Q: Which surface of the target does the binder cover?

A: The target is an Lrp/AsnC family transcriptional regulator, and the 76-residue minibinder covers a helix, the neighbouring strands and nearby loops. All structures and outcomes here come from computation, not laboratory measurement.

Q: The target sequence is: MARNDKAPHEHARTEQVPPDGALSGKAPARIDDEIDAGIVREISANARATLSDLSTAVALSVSAVQTRLRRLEARGVITGYRAIVEPAAVGKPLAAFVEITPLDPGQPDNAPELLEHLAEIEACHSIAGDASYILFVRVASPRHLEGLIRDIRSAASVSTRTTVVLQTFYENRPILPA

The starting binder is: GIVYRAELEITRKKEGKSPQDEEVERIAERMREEAEKNEETGNSTPVFDLLEELLKVIPAISYRVIVIEKPLPKKN

How are the designs compared?

A: Each is built on the template, the best design so far, and judged against it. Substitutions are always in the binder, and residues numbered 94 or higher are the target's.

Q: If phenylalanine 48 to valine and valine 65 to isoleucine were the only differences from the template, would binding remain the same?

A: No, it is predicted to decrease. Phe48, in the binder's second helix, rests against Pro142, Leu145, Glu146 and Ile149, while Val65 pairs its strand backbone with Val164. Valine may be too small to replace the ring, but no reliable complex emerges, and either substitution could be responsible.

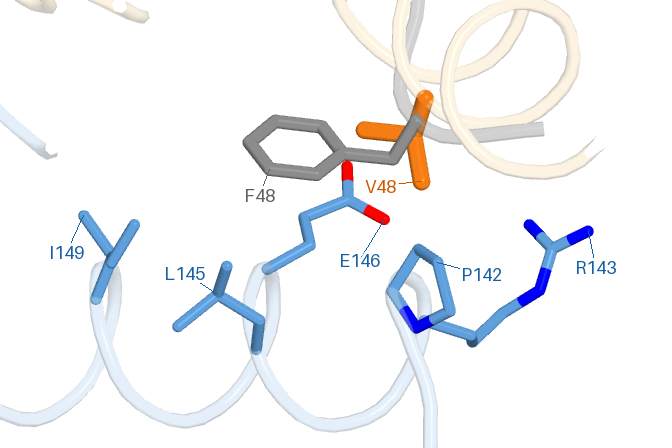
Phenylalanine 48 to valine near Pro142, Leu145 and Ile149, with the old side chain gray, the new one orange and target residues blue. These views use one predicted model apiece and draw its polar contacts as dashes; the text goes by what most predictions agree on, which may be fewer bonds.

Q: With phenylalanine 48 to proline alone, would binding get stronger?

A: No, it is expected to weaken, and the binder's placement becomes uncertain. Proline removes the aromatic surface and probably distorts the helix too.

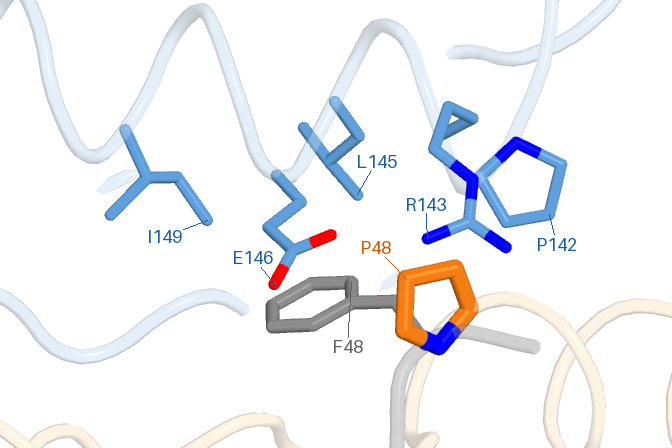
Phenylalanine 48 to proline near Pro142, Leu145 and Ile149.

Q: Suppose glutamate 52 to arginine, alanine 60 to arginine and valine 67 to leucine were introduced. What would happen?

A: Predicted binding weakens. In the template, helical Glu52 touches Pro142, loop residue Ala60 touches Leu166, and Val67 pairs backbones with Thr162. Added bulk or positive charge might interfere, but there is no dependable structure to check.

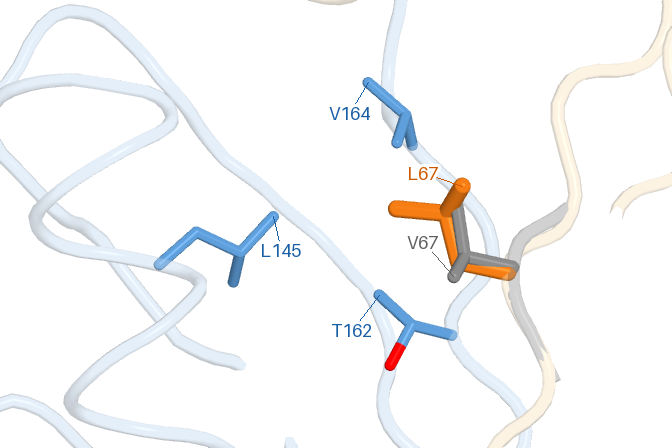
Valine 67 to leucine near Leu145, Thr162 and Val164.

Q: How does alanine 60 to phenylalanine alter recognition of the target?

A: Modelled recognition worsens, with no settled binding arrangement. Alanine's methyl group lies against Leu166, and a ring, though also hydrophobic, may not fit there.

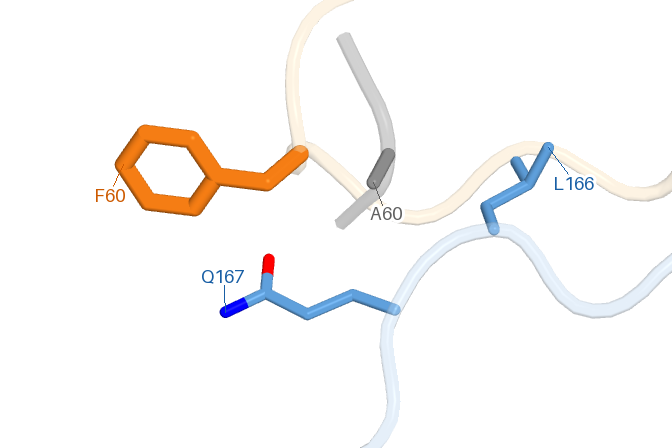
Alanine 60 to phenylalanine beside Leu166 and Gln167.

Q: Would a design with tyrosine 4 to glutamine, aspartate 49 to tyrosine and proline 71 to methionine bind more weakly or more strongly?

A: More weakly, the prediction says. Tyr4 and Pro71, on separate strands, lie against Arg153 and Leu103, and helical Asp49 forms a salt bridge with Arg143. Tyrosine cannot supply that negative charge, though the uncertain complex leaves the cause open.

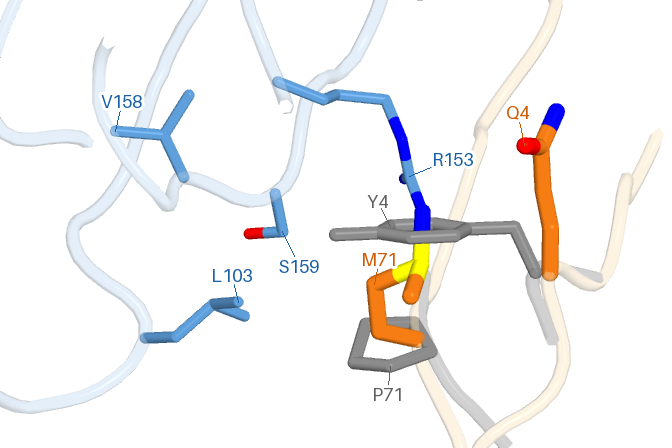
Tyrosine 4 to glutamine and proline 71 to methionine near Arg153 and Leu103.

Q: Would binding stay the same with glutamate 9 to asparagine, leucine 55 to methionine and alanine 60 to lysine?

A: No, computed binding falls, and no convincing complex forms. Neutral asparagine cannot keep the first strand's salt bridge to Arg161. Helical Leu55 normally meets Leu94, and lysine puts a long, charged chain where alanine meets Leu166. Any of these could matter.

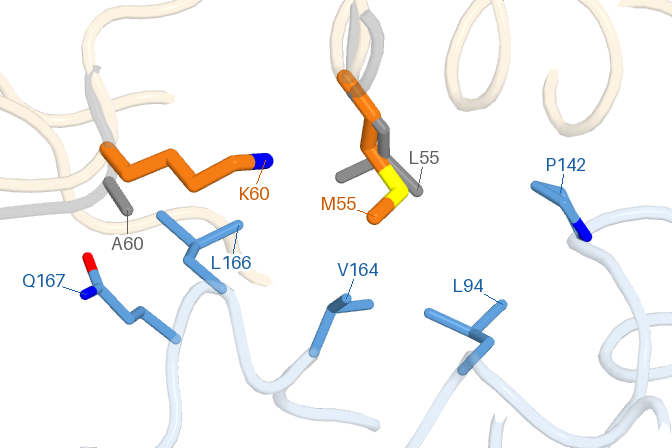
Leucine 55 to methionine and alanine 60 to lysine near Leu94 and Leu166.

Q: If the binder carried phenylalanine 48 to glutamine, leucine 55 to methionine and tyrosine 63 to histidine, would binding strengthen?

A: No, it is predicted to weaken sharply. Tyr63, on the second strand, only grazes Leu166. Polar glutamine plausibly suits Phe48's largely hydrophobic patch poorly, but the placement is unreliable and the substitutions cannot be separated.

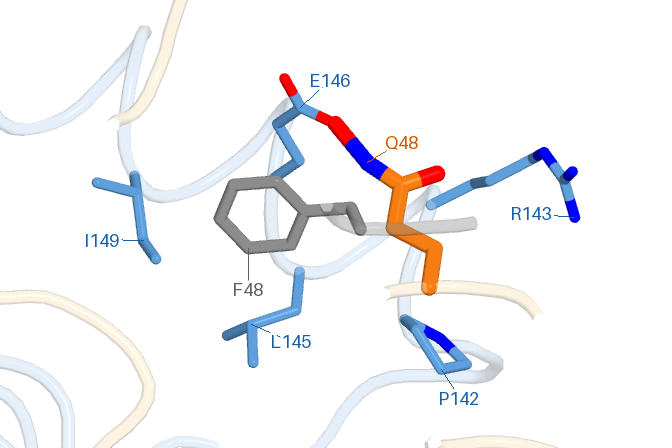
Phenylalanine 48 to glutamine near Pro142, Leu145 and Ile149.

Q: What would happen with tyrosine 4 to arginine and glutamate 52 to asparagine?

A: Binding is expected to weaken. Arginine replaces the ring against Arg153 with a like charge, and asparagine offers a shorter chain to Pro142. Both explanations remain guesses without a trustworthy complex.

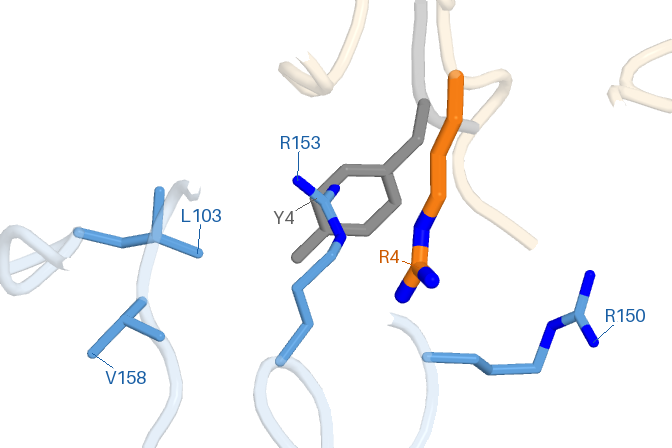
Tyrosine 4 to arginine near Arg150 and Arg153.

Q: How does isoleucine 61 to glutamate affect recognition?

A: Predicted recognition improves. Ile61, in a loop, has no lasting target contact, whereas glutamate brushes Gln167. A polar residue may suit this edge better, although so light a contact hardly explains the gain. This design becomes the template.

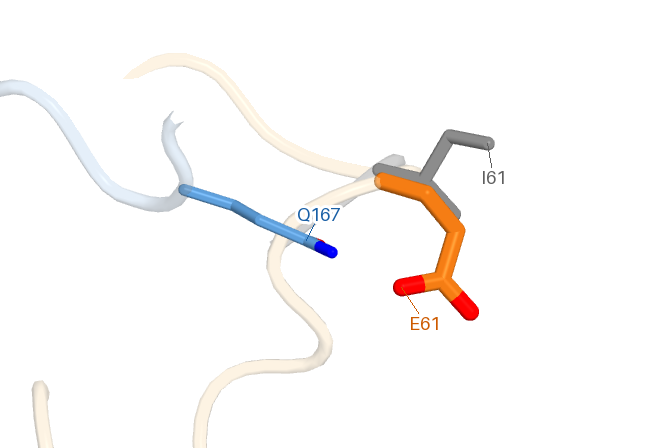
Isoleucine 61 to glutamate beside Gln167.

Q: Is a design with glutamate 9 to tyrosine and lysine 70 to threonine weaker or stronger than that template?

A: Weaker, by prediction. On the second strand, threonine settles against Ser159, which lysine only skims. Tyr9, however, loses the Arg161 salt bridge and finds no steady partner, which probably outweighs that closer packing.

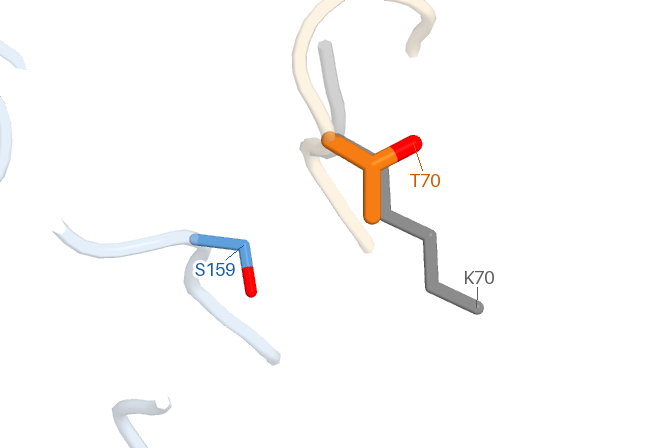
Lysine 70 to threonine beside Ser159.

Q: Would serine 44 to threonine, isoleucine 58 to threonine and tyrosine 63 to phenylalanine leave binding unchanged?

A: No, modelled binding decreases. Helical Ser44 hydrogen-bonds to Glu146, while loop residue Ile58 and, faintly, Tyr63 touch Leu166. Threonine keeps a hydroxyl at 44 but offers less hydrophobic surface at 58. The new contacts cannot be reliably assigned.

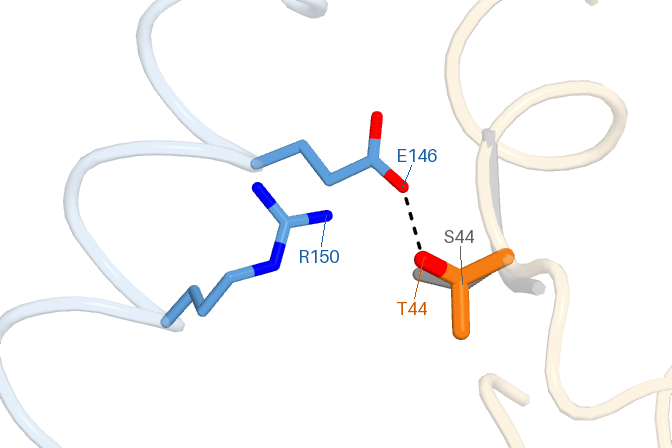
Serine 44 to threonine near Glu146 and Arg150.

Q: Would tyrosine 4 to phenylalanine with phenylalanine 48 to valine strengthen binding?

A: No, a large loss is predicted, with no credible placement. Position 4 keeps a ring for Arg153 but loses its hydroxyl. Position 48 again loses its ring, a likely contributor given the earlier designs.

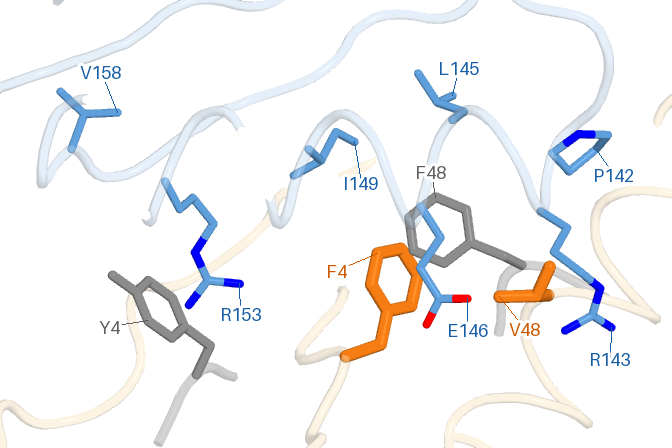
Tyrosine 4 to phenylalanine and phenylalanine 48 to valine near Arg153, Pro142 and Leu145.

Q: Suppose the binder had isoleucine 58 to leucine, alanine 60 to valine and tyrosine 63 to phenylalanine. What then?

A: Computed binding drops steeply. All the original residues touch Leu166, Tyr63 only lightly. The replacements are hydrophobic, so shape may be the problem, though the complex is too uncertain to show it.

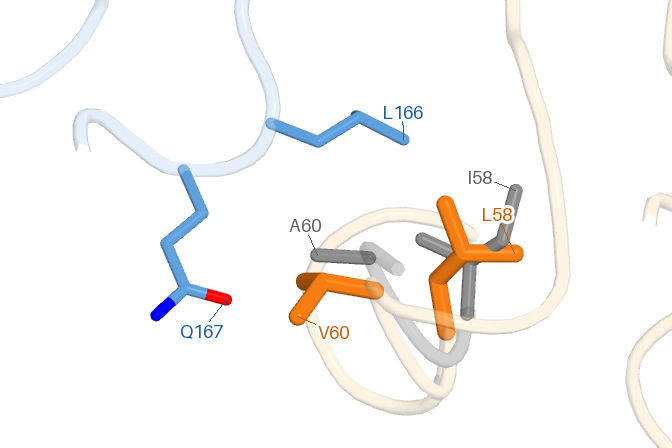
Isoleucine 58 to leucine and alanine 60 to valine beside Leu166 and Gln167.

Q: What does glutamate 61 to proline do to recognition?

A: It worsens in the prediction. The light touch on Gln167 disappears. Like isoleucine, proline is nonpolar and holds no steady contact, consistent with a polar preference here. It may also constrain the loop.

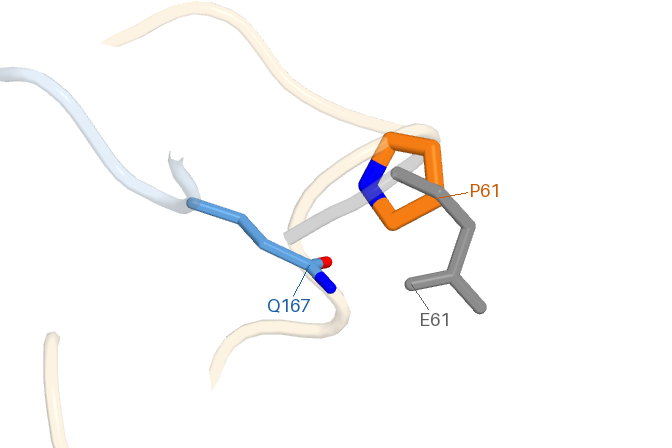
Glutamate 61 to proline beside Gln167.

Q: Would isoleucine 66 to valine with glutamate 69 to serine bind more weakly or more strongly?

A: Much more strongly, as modelled. Both sit on the second strand. Valine retains isoleucine's packing on Arg161 and Thr163. Serine keeps the backbone pairing with Thr160 and trades a salt bridge with Arg153 for a hydrogen bond. Smaller side chains may let the strands fit better, even though the binder's Arg64 now approaches the like-charged Arg161. Neither substitution can be credited alone, and both enter the template.

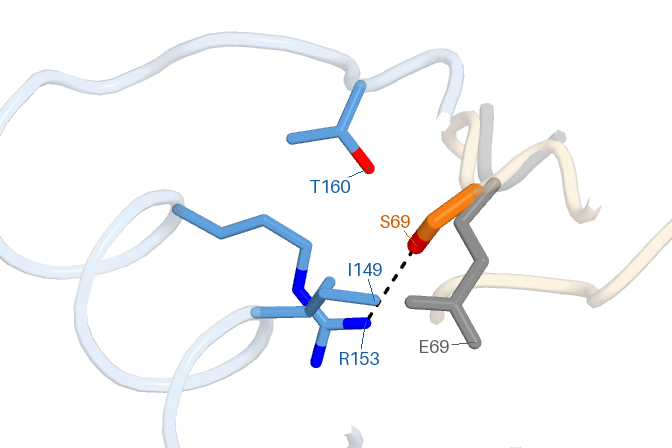
Glutamate 69 to serine near Ile149, Arg153 and Thr160.

Q: Would binding hold steady with phenylalanine 48 to tyrosine and valine 66 to threonine?

A: No, it is predicted to decrease. Tyrosine keeps Pro142, Leu145 and Glu146 but loses Ile149. Threonine still touches Arg161 and hydrogen-bonds to Thr163 instead of packing against it, while Val65 loses its packing on Val164. The new hydrogen bond may not repay the lost packing.

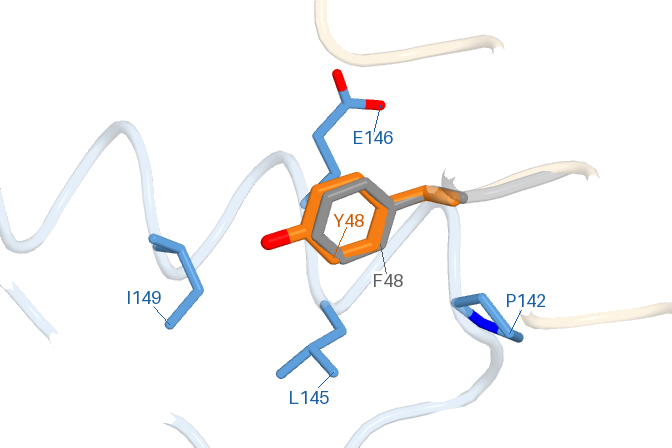
Phenylalanine 48 to tyrosine near Pro142, Leu145, Glu146 and Ile149.

Q: Would alanine 6 to glutamine, glutamate 29 to lysine and phenylalanine 48 to tyrosine strengthen binding?

A: Yes, predicted binding strengthens, and all are kept. Gln6, on the first strand, just reaches Arg153, where alanine has no steady contact. Position 29, in the first helix, has no lasting partner before or after. Tyr48 makes the same contacts as in the preceding design, and Leu55 gains packing on Val164. Tyrosine is evidently tolerated, which casts suspicion on Thr66 in that design, but the source of this gain is unclear.

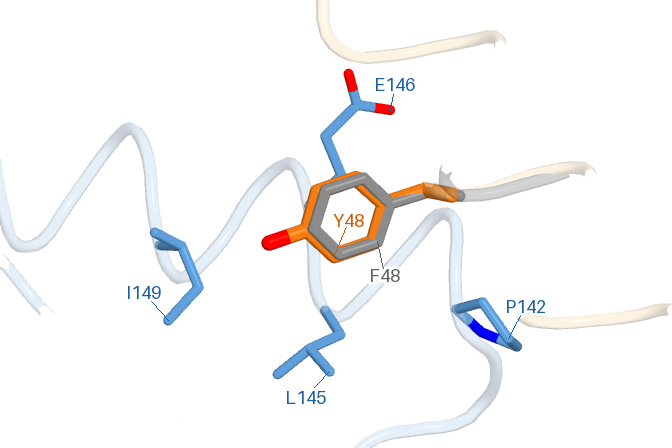
Phenylalanine 48 to tyrosine beside Pro142, Leu145, Glu146 and Ile149.

Q: Which design is best overall?

A: This last one, with a confidently modelled interface and far better predicted binding than the start. It carries Gln6, Lys29, Tyr48, Glu61, Val66 and Ser69, and Glu61 now rests against Phe169.

Its sequence is: GIVYRQELEITRKKEGKSPQDEEVERIAKRMREEAEKNEETGNSTPVYDLLEELLKVIPAESYRVVVISKPLPKKN

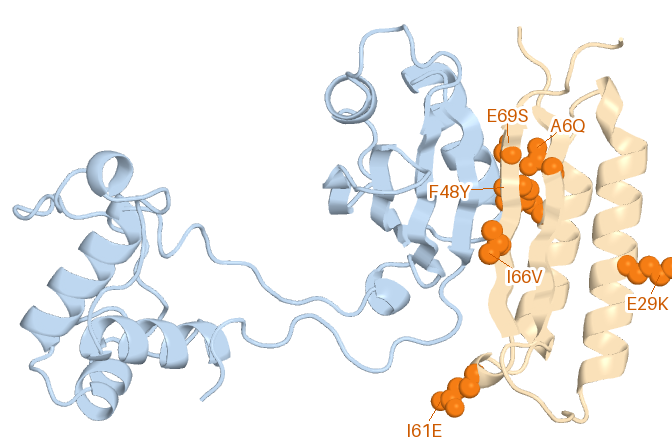
The final complex, target pale blue and binder pale orange, with side chains that differ from the start as orange spheres.

Q: What does this target want from a binder?

A: The predictions favor a helix presenting an aromatic ring at 48 to Pro142 and Leu145, and a strand pairing positions 65, 67 and 69 with Val164, Thr162 and Thr160. On that strand, they favor valine at 66 together with serine at 69. Near Leu166 they favor keeping Ile58 and a small Ala60, with glutamate at 61.

The best design also retains Tyr4 against Arg153, Ser44 and Thr45 hydrogen-bonding to Glu146, and acidic residues at 9 and 49 for Arg161 and Arg143, though none is tested alone. The predictions disfavor nonaromatic residues at 48, larger ones at 60, proline at 61 and, less certainly, threonine at 66 or the loss of those acidic partners.